Sequential Edits to a Three-Helix Interface on a Restriction Endonuclease

The target was a restriction endonuclease from Gammaproteobacteria, or possibly one domain of it. Enzymes of this class cut DNA. The binder was a minibinder, a small helical protein of 94 residues.

Target sequence: MPINGRSKGHAFERDLIKKFQDEFGECASHLRRNLEQYQTAGKADIEFNNLMIEAKRYKSGNWHKEEWWDQALTSAGDEYLPILIYKYDRQPIKFVFRLSDLMGKGYESDTATVDYETGIMLMRELLEM

Starting binder sequence: QRSPFTEEDVQAIFDIAMEIGGVSEEEGEAVLANLKDLSKDLSPDRVYRRVLIRPLIYALIKIQSNKDFSKKEKKSRSKILAEALKKVRRSAKR

Predicted complex (target, then binder):
Amino acid sequence: MPINGRSKGHAFERDLIKKFQDEFGECASHLRRNLEQYQTAGKADIEFNNLMIEAKRYKSGNWHKEEWWDQALTSAGDEYLPILIYKYDRQPIKFVFRLSDLMGKGYESDTATVDYETGIMLMRELLEM
Amino acid sequence: QRSPFTEEDVQAIFDIAMEIGGVSEEEGEAVLANLKDLSKDLSPDRVYRRVLIRPLIYALIKIQSNKDFSKKEKKSRSKILAEALKKVRRSAKR
């Protein structure tokens, strides 16, 4: 099957960066430069200050794959806070957060999946804006 | 005085957040226990921010996954909590 999910993923990352620049303004001014560095190294992650964002764009589905979340955790490591953002055709953008990053101790194995508007609000909290 | 919010205000915001978020009594008790543990070691300003903000965040998250809420109900409940979160953040800056 000729799958162009990777092509959709690169366009999706650019769209997300544009959205972040609209939502966060000057704080997001460097994101395009960071993406180019990661794409050259074969990585598709978006680095936004203390956040490491994994973006997934596919044609069909209804929930994120566990392997995508595992990838977000690996990319973030101990130095960054992981976020997974995913979108299927004709479905809204979804954000996935590690709950302990928002709630603190006691939530280390939990995740939170939210819509775009809530996701931006949670990003503001993690970015300390 | 200290923060612009009293302990009664904090408890009221917590109770309202859990109700609007559809958070079970058991989950709410766990959230509350976590908040009490943090308040022992934090300055009044940091306690205020965490005690007010975290319940609102938790409720916003729980709305998204609540199977009993319609899409319209999720939207209206989330709007209430988002506005409350904005108000708390404005107050914390002052």

The target site combined a helix ending near Met103, a loop through Gly104, Lys105 and Tyr107, a strand from Ala112 to Val114, and a second helix from Glu117 to Glu125, with Glu128 and Met129 just beyond. It therefore offered greasy patches (Leu102, Met103, Met121, Leu122) beside acidic side chains (Glu125, Glu128) and one exposed base, Lys105. The starting binder met it with helices 2, 3 and 4. Ile57, Tyr58 and Ile61 of helix 3 covered hydrophobic ground, while Asn34, Arg54 and Arg89 supplied polar contacts.

Every structure and every outcome below was computed; changes in binding were predicted, never measured. Each mutant was compared with the reference, the best design up to that point, and replaced it only if predicted to bind better.

The first mutant carried Arg54Asn and Leu60Val, both in helix 3. In the reference, Arg54 hydrogen-bonded to the backbone of Met103 and lay against its side chain, while Leu60 made only slight contact with Thr118 and Met121. The double mutant was predicted likely to bind the target far less avidly than the reference. Asn54 hydrogen-bonded instead to the backbone of Leu102, and Val60 rested on Thr118. Asparagine is shorter than arginine and uncharged, which may explain the lost Met103 contact, but the two edits were not separated.

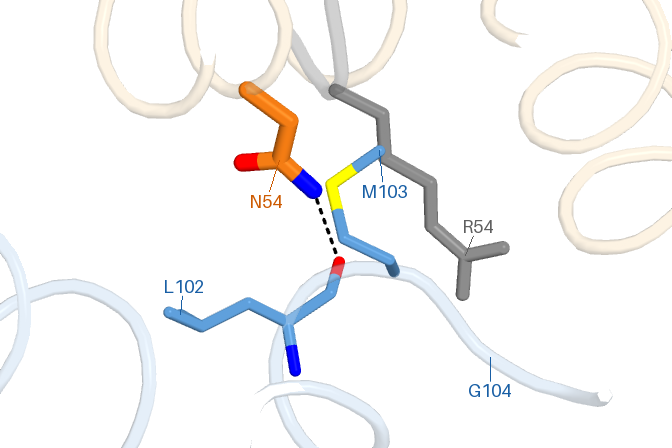
Close-up of Arg54Asn beside target residues Leu102, Met103 and Gly104, with the old side chain in gray, the new one in orange and the target's residues in blue. Dashes in these pictures mark polar contacts in a single prediction; the text counts only contacts that most of the models share.

Next came Leu85Trp in helix 4, where the leucine only grazed Met121 of the target. The edit was predicted to have almost no effect on binding. Trp85 reached Met121, Leu122 and Glu125, so the larger aromatic surface did find neighbors. The added contact probably brought little net benefit, and the reference stayed as it was.

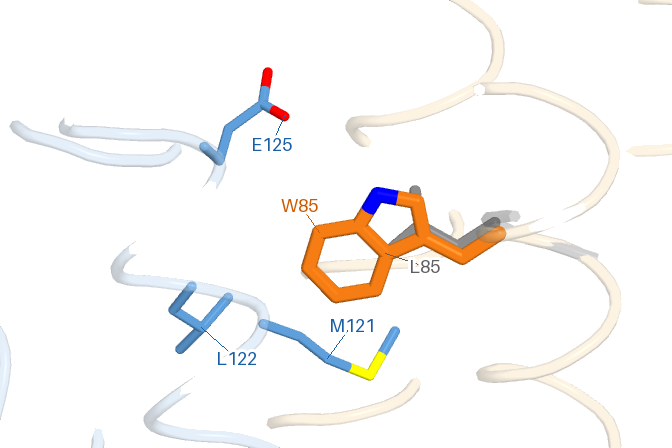
Close-up of Leu85Trp with target residues Met121, Leu122 and Glu125.

Arg89Asn also fell in helix 4. Arg89 formed a salt bridge with Glu125 of the target. The interaction made by this mutant was predicted to lose a great deal of strength against the reference. Asn89 came only marginally near Glu117 and Met121, and the whole binder was modelled in a shifted position, with Arg54 of the binder losing its hold on Met103. Asparagine carries no charge to pair with Glu125, a likely reason for the loss.

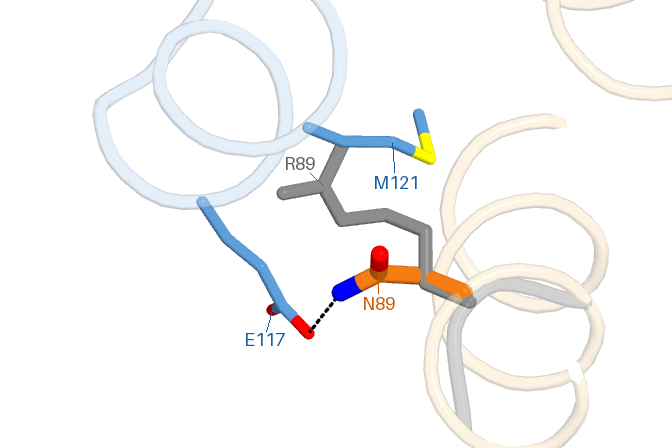
Close-up of Arg89Asn near target residues Glu117 and Met121, with the old binder laid onto the new pose.

Leu38Asp changed a helix 2 residue that had no lasting contact with the target. Leu38Asp versus the reference: predicted stronger. Asp38 now lay against Lys105 of the target. An acid beside a base is a favorable pairing, and since this was the only edit, the predicted gain belonged to it. The Leu38Asp design became the new reference.

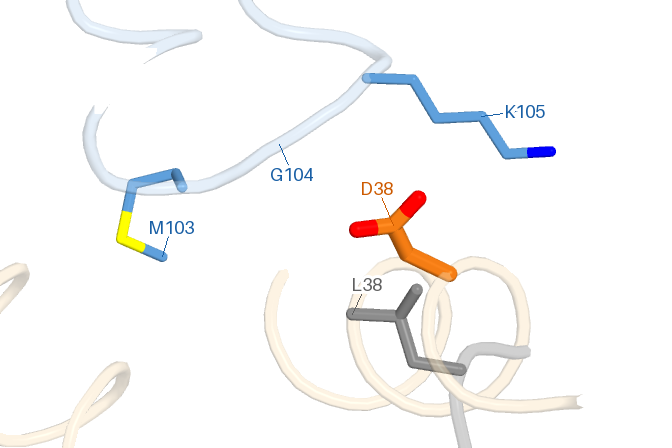
Close-up of Leu38Asp with target residues Met103, Gly104 and Lys105.

Asn34Val altered another helix 2 position, one turn before Asp38. Asn34 hydrogen-bonded to the backbone of Lys105. In the binder, this edit was expected to lower affinity for the target. Val34 settled against Tyr107, and the contact between Asp38 and Lys105 disappeared as well. Valine's side chain cannot hydrogen-bond, so the loss of that polar link is the probable cause.

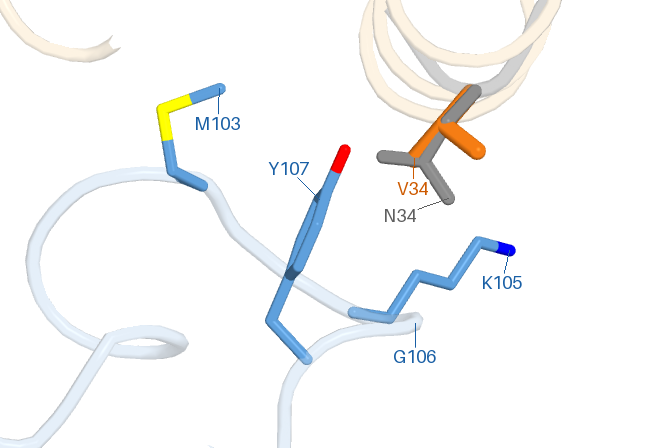
Close-up of Asn34Val with target residues Met103, Lys105, Gly106 and Tyr107.

The following mutant paired Asn34Ser with Leu60Val. Asn34 again began with its hydrogen bond to the Lys105 backbone, and Leu60 with its faint contacts to Thr118 and Met121. The mutant was predicted likely to bind the target less avidly than the reference. Ser34 made only passing contact with Met103, Lys105 and Tyr107, Val60 rested on Thr118, and both Asp37 and Asp38 of the binder lost Lys105. Serine is polar but shorter than asparagine and may not have reached the backbone. Leu60Val could also have contributed.

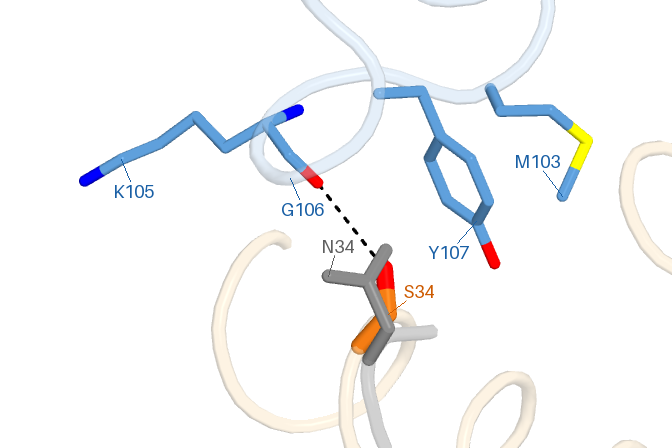
Close-up of Asn34Ser with target residues Met103, Lys105, Gly106 and Tyr107.

Leu85Trp was then made again, this time on the reference containing Asp38. Here Leu85 had no lasting target contact. The edit was again predicted to have almost no effect on binding. Trp85 covered Met121, Leu122 and Glu125, and Gln64 of the binder gained a contact with Asp115. As before, extra aromatic surface on the second target helix did not by itself bring a predicted gain.

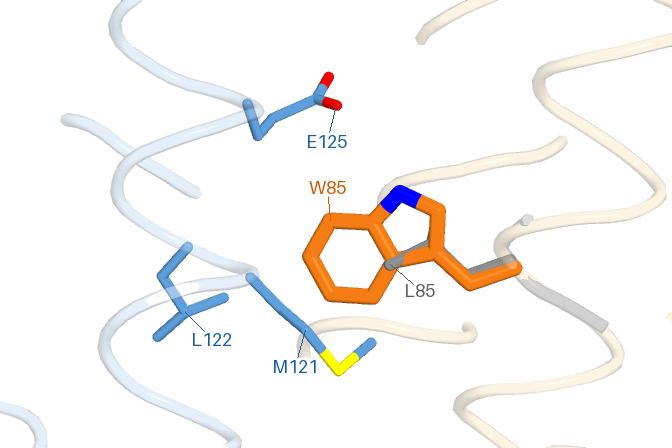
Close-up of Leu85Trp, made on the Asp38 design, with target residues Met121, Leu122 and Glu125.

Arg54Glu and Ile57Val were made together in helix 3. Arg54 held the backbone and side chain of Met103, and Ile57 sat against Leu102, Leu122 and Glu125. The interaction made by this mutant was predicted to lose much of its strength against the reference. Glu54 still touched Met103 but lost the hydrogen bond, while Val57 kept Leu102 and Leu122 and gave up Glu125. A negative charge facing a site with several acidic residues is a likely penalty, though the smaller Val57 may have shared in it.

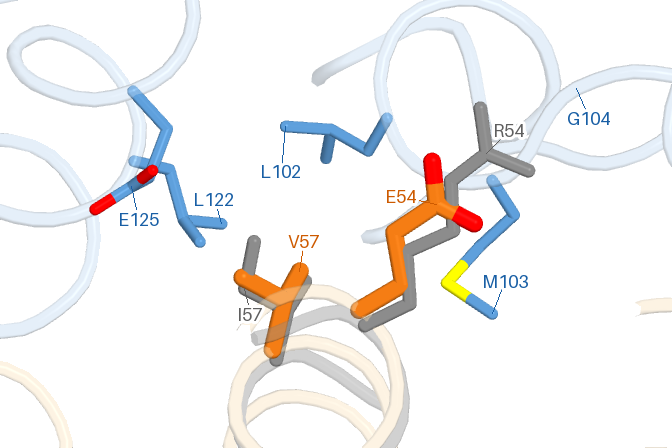
Close-up of Arg54Glu and Ile57Val with target residues Leu102, Met103, Gly104, Leu122 and Glu125.

Leu85Trp returned once more, now joined by Ala30Lys in helix 2. Neither original residue had a lasting contact with the target. Ala30Lys plus Leu85Trp versus the reference: predicted stronger. Trp85 lay against Met121 and Arg124, but Lys30 touched nothing steadily. Elsewhere Leu35 reached Met103, Arg46 paired with Glu128, and Arg54 moved its hydrogen bond to the Leu102 backbone, while Asp37 and Asp38 let go of Lys105. Leu85Trp alone had changed little, and Ala30Lys was never tried alone, so the contacts do not show how the gain arose. The double mutant became the reference.

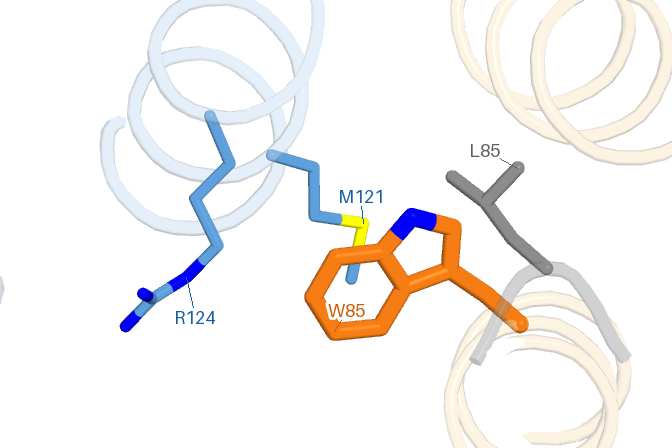
Close-up of Leu85Trp, from the mutant that also carries Ala30Lys, with target residues Met121 and Arg124.

Val88Leu was a small change in helix 4, at a residue without lasting target contact. In the binder, it was expected to lower affinity for the target. Leu88 touched nothing on the target either, yet Asn34 lost the Lys105 backbone, Leu35 lost Met103 and Arg46 lost Glu128. The bulkier leucine may have disturbed how the helices sat, but the contacts do not establish this.

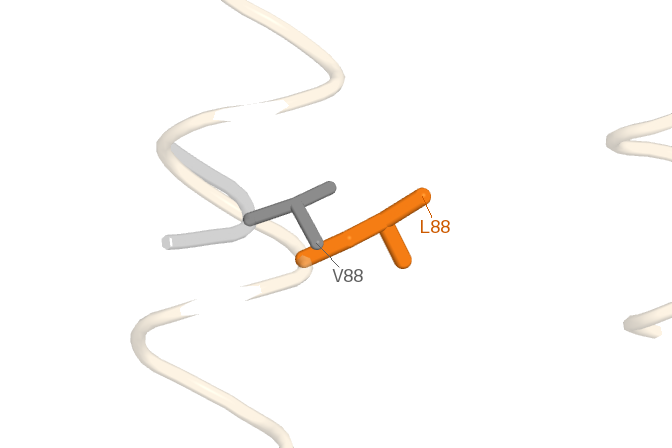
Close-up of Val88Leu, with no target residue close enough to be drawn.

Ala33Asn in helix 2 and Pro55Ile in helix 3 were also made at residues lacking lasting target contacts. The mutant carrying both was predicted likely to bind the target less avidly than the reference. Neither new side chain gained a partner. Arg46 lost its salt bridge with Glu128, and Arg54 moved from Leu102 and Glu125 back to Met103. The contacts do not reveal which edit mattered, or why.

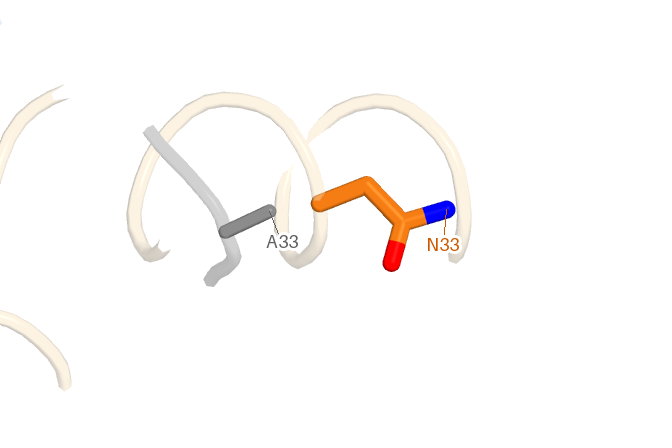
Close-up of Ala33Asn, with no target residue close enough to be drawn.

Tyr58Arg and Arg89Val came next. Tyr58 lay against Leu99 and Met103, while Arg89 now hydrogen-bonded to the backbone of Met129, despite sitting near the like charge of Arg124. Together the edits were predicted to weaken binding severely. Arg58 kept only Met103, and Val89 had no lasting contact; Lys30 of the binder picked up Gly106 and Tyr107. Exchanging an aromatic ring for a charged chain on a greasy patch is one plausible cause, and the loss of Arg89 is another.

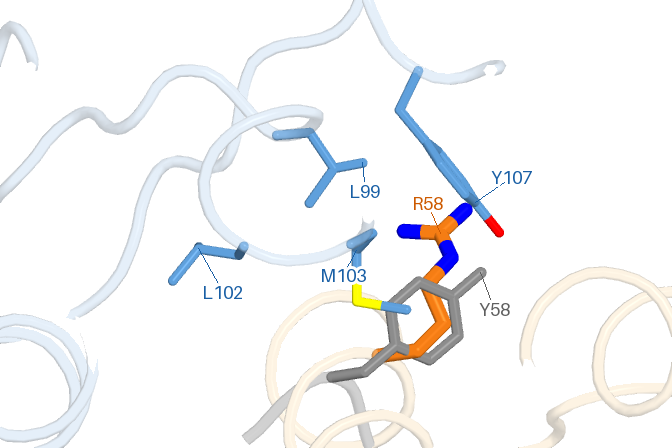
Close-up of Tyr58Arg with target residues Leu99, Leu102, Met103 and Tyr107.

The next mutant combined Ile53Trp in helix 3 with Arg89Asp in helix 4. Ile53 made slight contact with Glu125, and Arg89 held the Met129 backbone. The interaction made by this mutant was predicted to lose a great deal of strength against the reference. Trp53 lay against Glu125, but Asp89 found no partner, even with Arg124 in the neighborhood. Losing the arginine's polar contact probably outweighed the new aromatic one, although the edits were not tested apart.

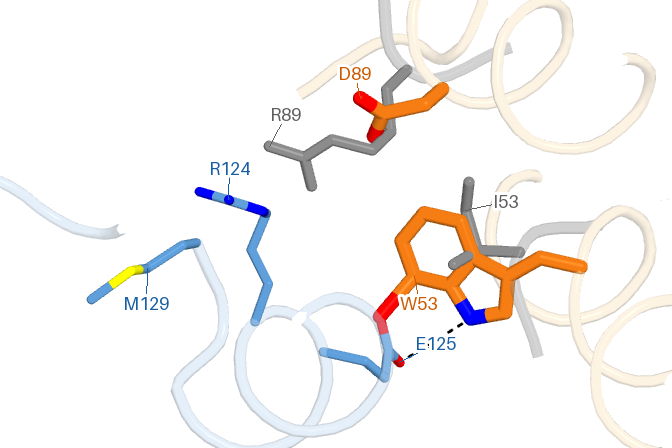
Close-up of Ile53Trp and Arg89Asp with target residues Arg124, Glu125 and Met129.

Gln11Asp, in helix 1 and away from the target, accompanied a second test of Arg54Asn. In this reference Arg54 was better connected: it hydrogen-bonded to the backbone of Asp101 and Leu102 and formed a salt bridge with Glu125. Gln11Asp plus Arg54Asn versus the reference: predicted weaker. Asn54 rested on Met103 alone. Asp38 recovered Lys105, but Asn34 lost it. An uncharged side chain cannot replace the salt bridge, the likelier explanation, since residue 11 touched nothing before or after.

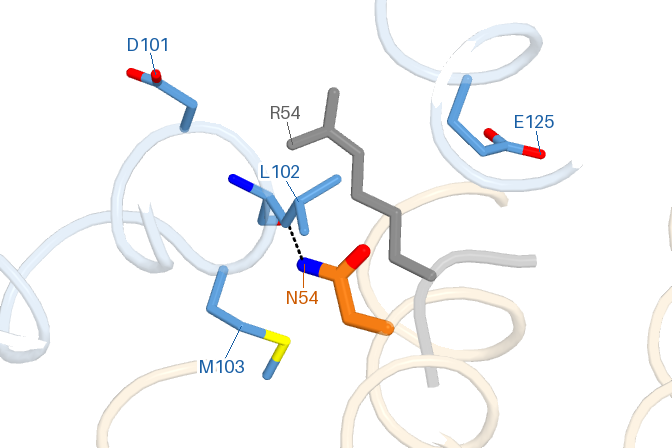
Close-up of Arg54Asn with target residues Asp101, Leu102, Met103 and Glu125.

Leu35Ile and Lys93Ile followed. Leu35 of helix 2 lay against Met103, and Lys93, near the end of helix 4, had no lasting contact. In the binder, the pair was expected to lower affinity for the target. Ile35 lost Met103 and Ile93 gained nothing, while Arg46 lost Glu128. Tyr48 and Arg49 found new hydrogen bonds at Glu125. Leucine and isoleucine are similarly greasy, so a difference in shape may explain the loss at position 35; a role for Lys93Ile remains possible.

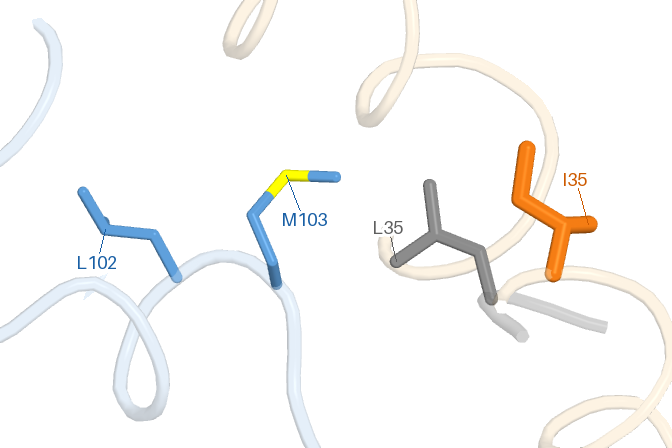
Close-up of Leu35Ile with target residues Leu102 and Met103.

Arg54Asn was tried again, now beside Ala82Ile in helix 4. Arg54 had its full set of contacts with Asp101, Leu102 and Glu125, and Ala82 only brushed Glu117 and Met121. The mutant was predicted likely to bind the target less avidly than the reference. Ile82 settled against Glu117 and Met121, and Trp85 and Arg89 both gained polar contacts with Glu125. Asn54 kept only Met103. The missing charge at position 54 again offers a reasonable explanation, though not a proven one.

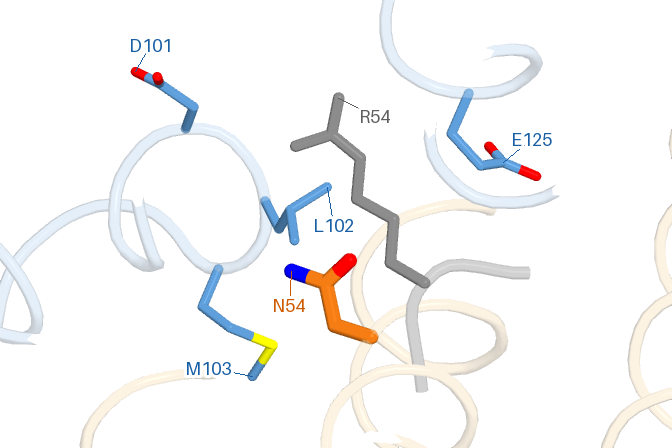
Close-up of Arg54Asn, from the mutant that also carries Ala82Ile, with target residues Asp101, Leu102, Met103 and Glu125.

Ile57Trp and Lys93Ser were made together. Ile57 filled a central place against Leu102, Met121, Leu122 and Glu125; Lys93 touched nothing steadily. The edits were predicted to weaken binding. Trp57 added a hydrogen bond to the Leu102 backbone but lost Met121, and Leu35 lost Met103. Tryptophan is much larger than isoleucine and may have crowded this central spot, with Lys93Ser an unresolved partner.

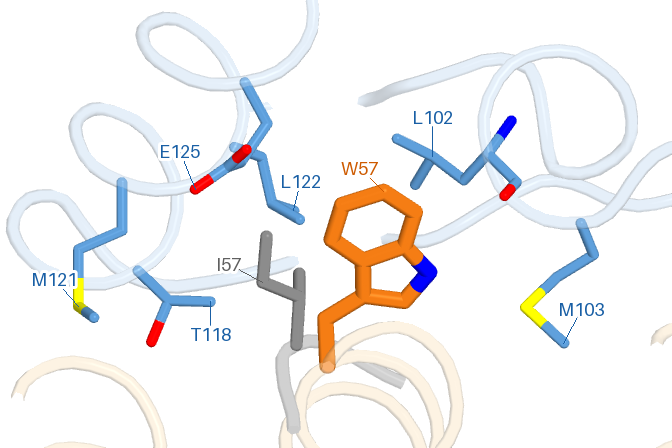
Close-up of Ile57Trp with target residues Leu102, Met103, Thr118, Met121, Leu122 and Glu125.

Val31Ala in helix 2 was paired with Tyr58Leu in helix 3. Val31 lay against Met103, and Tyr58 against Leu99 and Met103. The interaction made by this mutant was predicted to lose strength against the reference. Leu58 held Met103 but not Leu99, and Ala31 kept no side-chain contact, although its backbone hydrogen-bonded to Tyr107. Both edits removed hydrophobic bulk near Met103, a probable cause that cannot be divided between them.

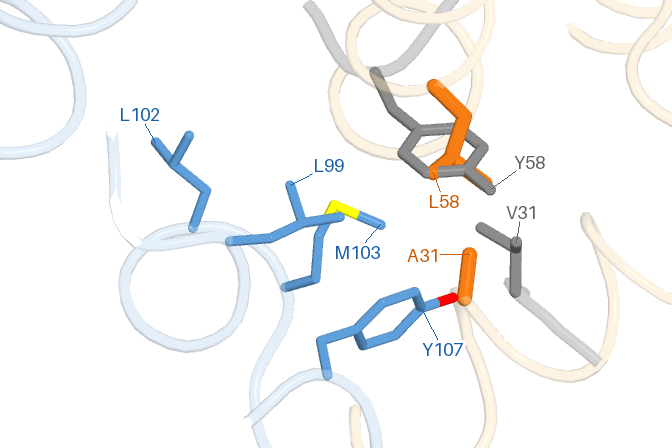
Close-up of Val31Ala and Tyr58Leu with target residues Leu99, Leu102, Met103 and Tyr107.

The last mutant joined Arg49Lys and Ile53Met, both in helix 3. Arg49 formed a salt bridge with Glu125, which Ile53 only skimmed. Arg49Lys plus Ile53Met versus the reference: predicted weaker. Lys49 and Met53 each made only slight contact with Glu125, and Arg54 also lost that residue. Lysine keeps the positive charge but has a smaller charged group than arginine, which may have made the pairing harder to hold; Ile53Met could have contributed.

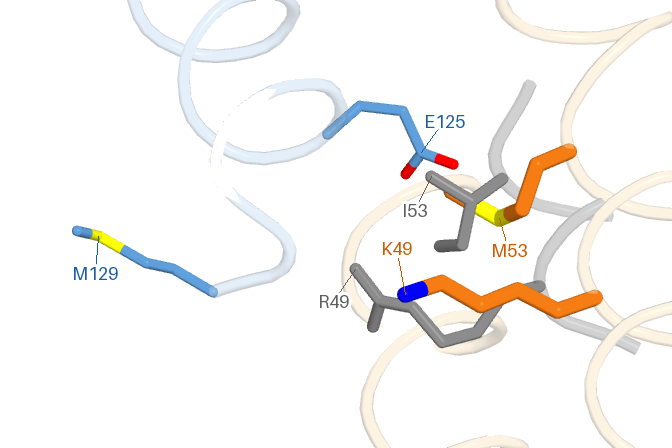
Close-up of Arg49Lys and Ile53Met with target residues Glu125 and Met129.

The best design overall was therefore the one carrying Leu38Asp, Ala30Lys and Leu85Trp, which was predicted to bind better than the starting binder.

Final binder sequence: QRSPFTEEDVQAIFDIAMEIGGVSEEEGEKVLANLKDDSKDLSPDRVYRRVLIRPLIYALIKIQSNKDFSKKEKKSRSKILAEAWKKVRRSAKR

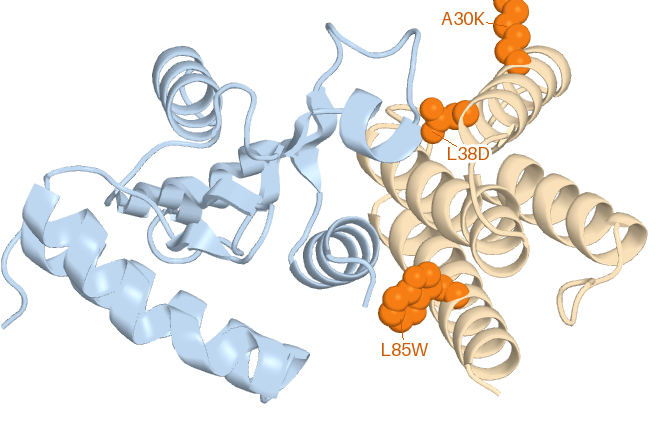
The whole final complex, with the target in pale blue, the binder in pale orange, and the side chains that differ from the start shown as orange spheres.

The predictions favor a binder whose third helix carries the center of the interface. Position 57 wants a medium-sized hydrophobic residue: isoleucine was preferred to mutants with either valine or tryptophan there. Position 58 wants an aromatic ring against Leu99 and Met103, since mutants with arginine or leucine fared worse. Position 54 wants arginine, for the backbone near Leu102 and for Glu125; every mutant with asparagine or glutamate lost predicted strength. Arginine was also favored at position 49. All these edits were made in pairs, so each lesson is a strong hint rather than proof.

On helix 4, arginine at position 89 is well supported: asparagine alone caused a large predicted loss, and mutants with valine or aspartate there fell just as clearly. Tryptophan at position 85 is tolerated, but alone it brought no predicted gain. On helix 2, position 34 wants asparagine's polar side chain near the Lys105 backbone, position 35 seems to prefer leucine, and position 38 benefits from an acid near Lys105. The value of Lys30 remains unexplained.

What to avoid follows from the same chemistry: removing positive charge opposite Glu125, placing charge on the Met103 patch, or assuming that more contact means stronger binding. Residues away from the target deserve caution too, because Val88Leu alone was predicted to weaken binding without touching the target at all.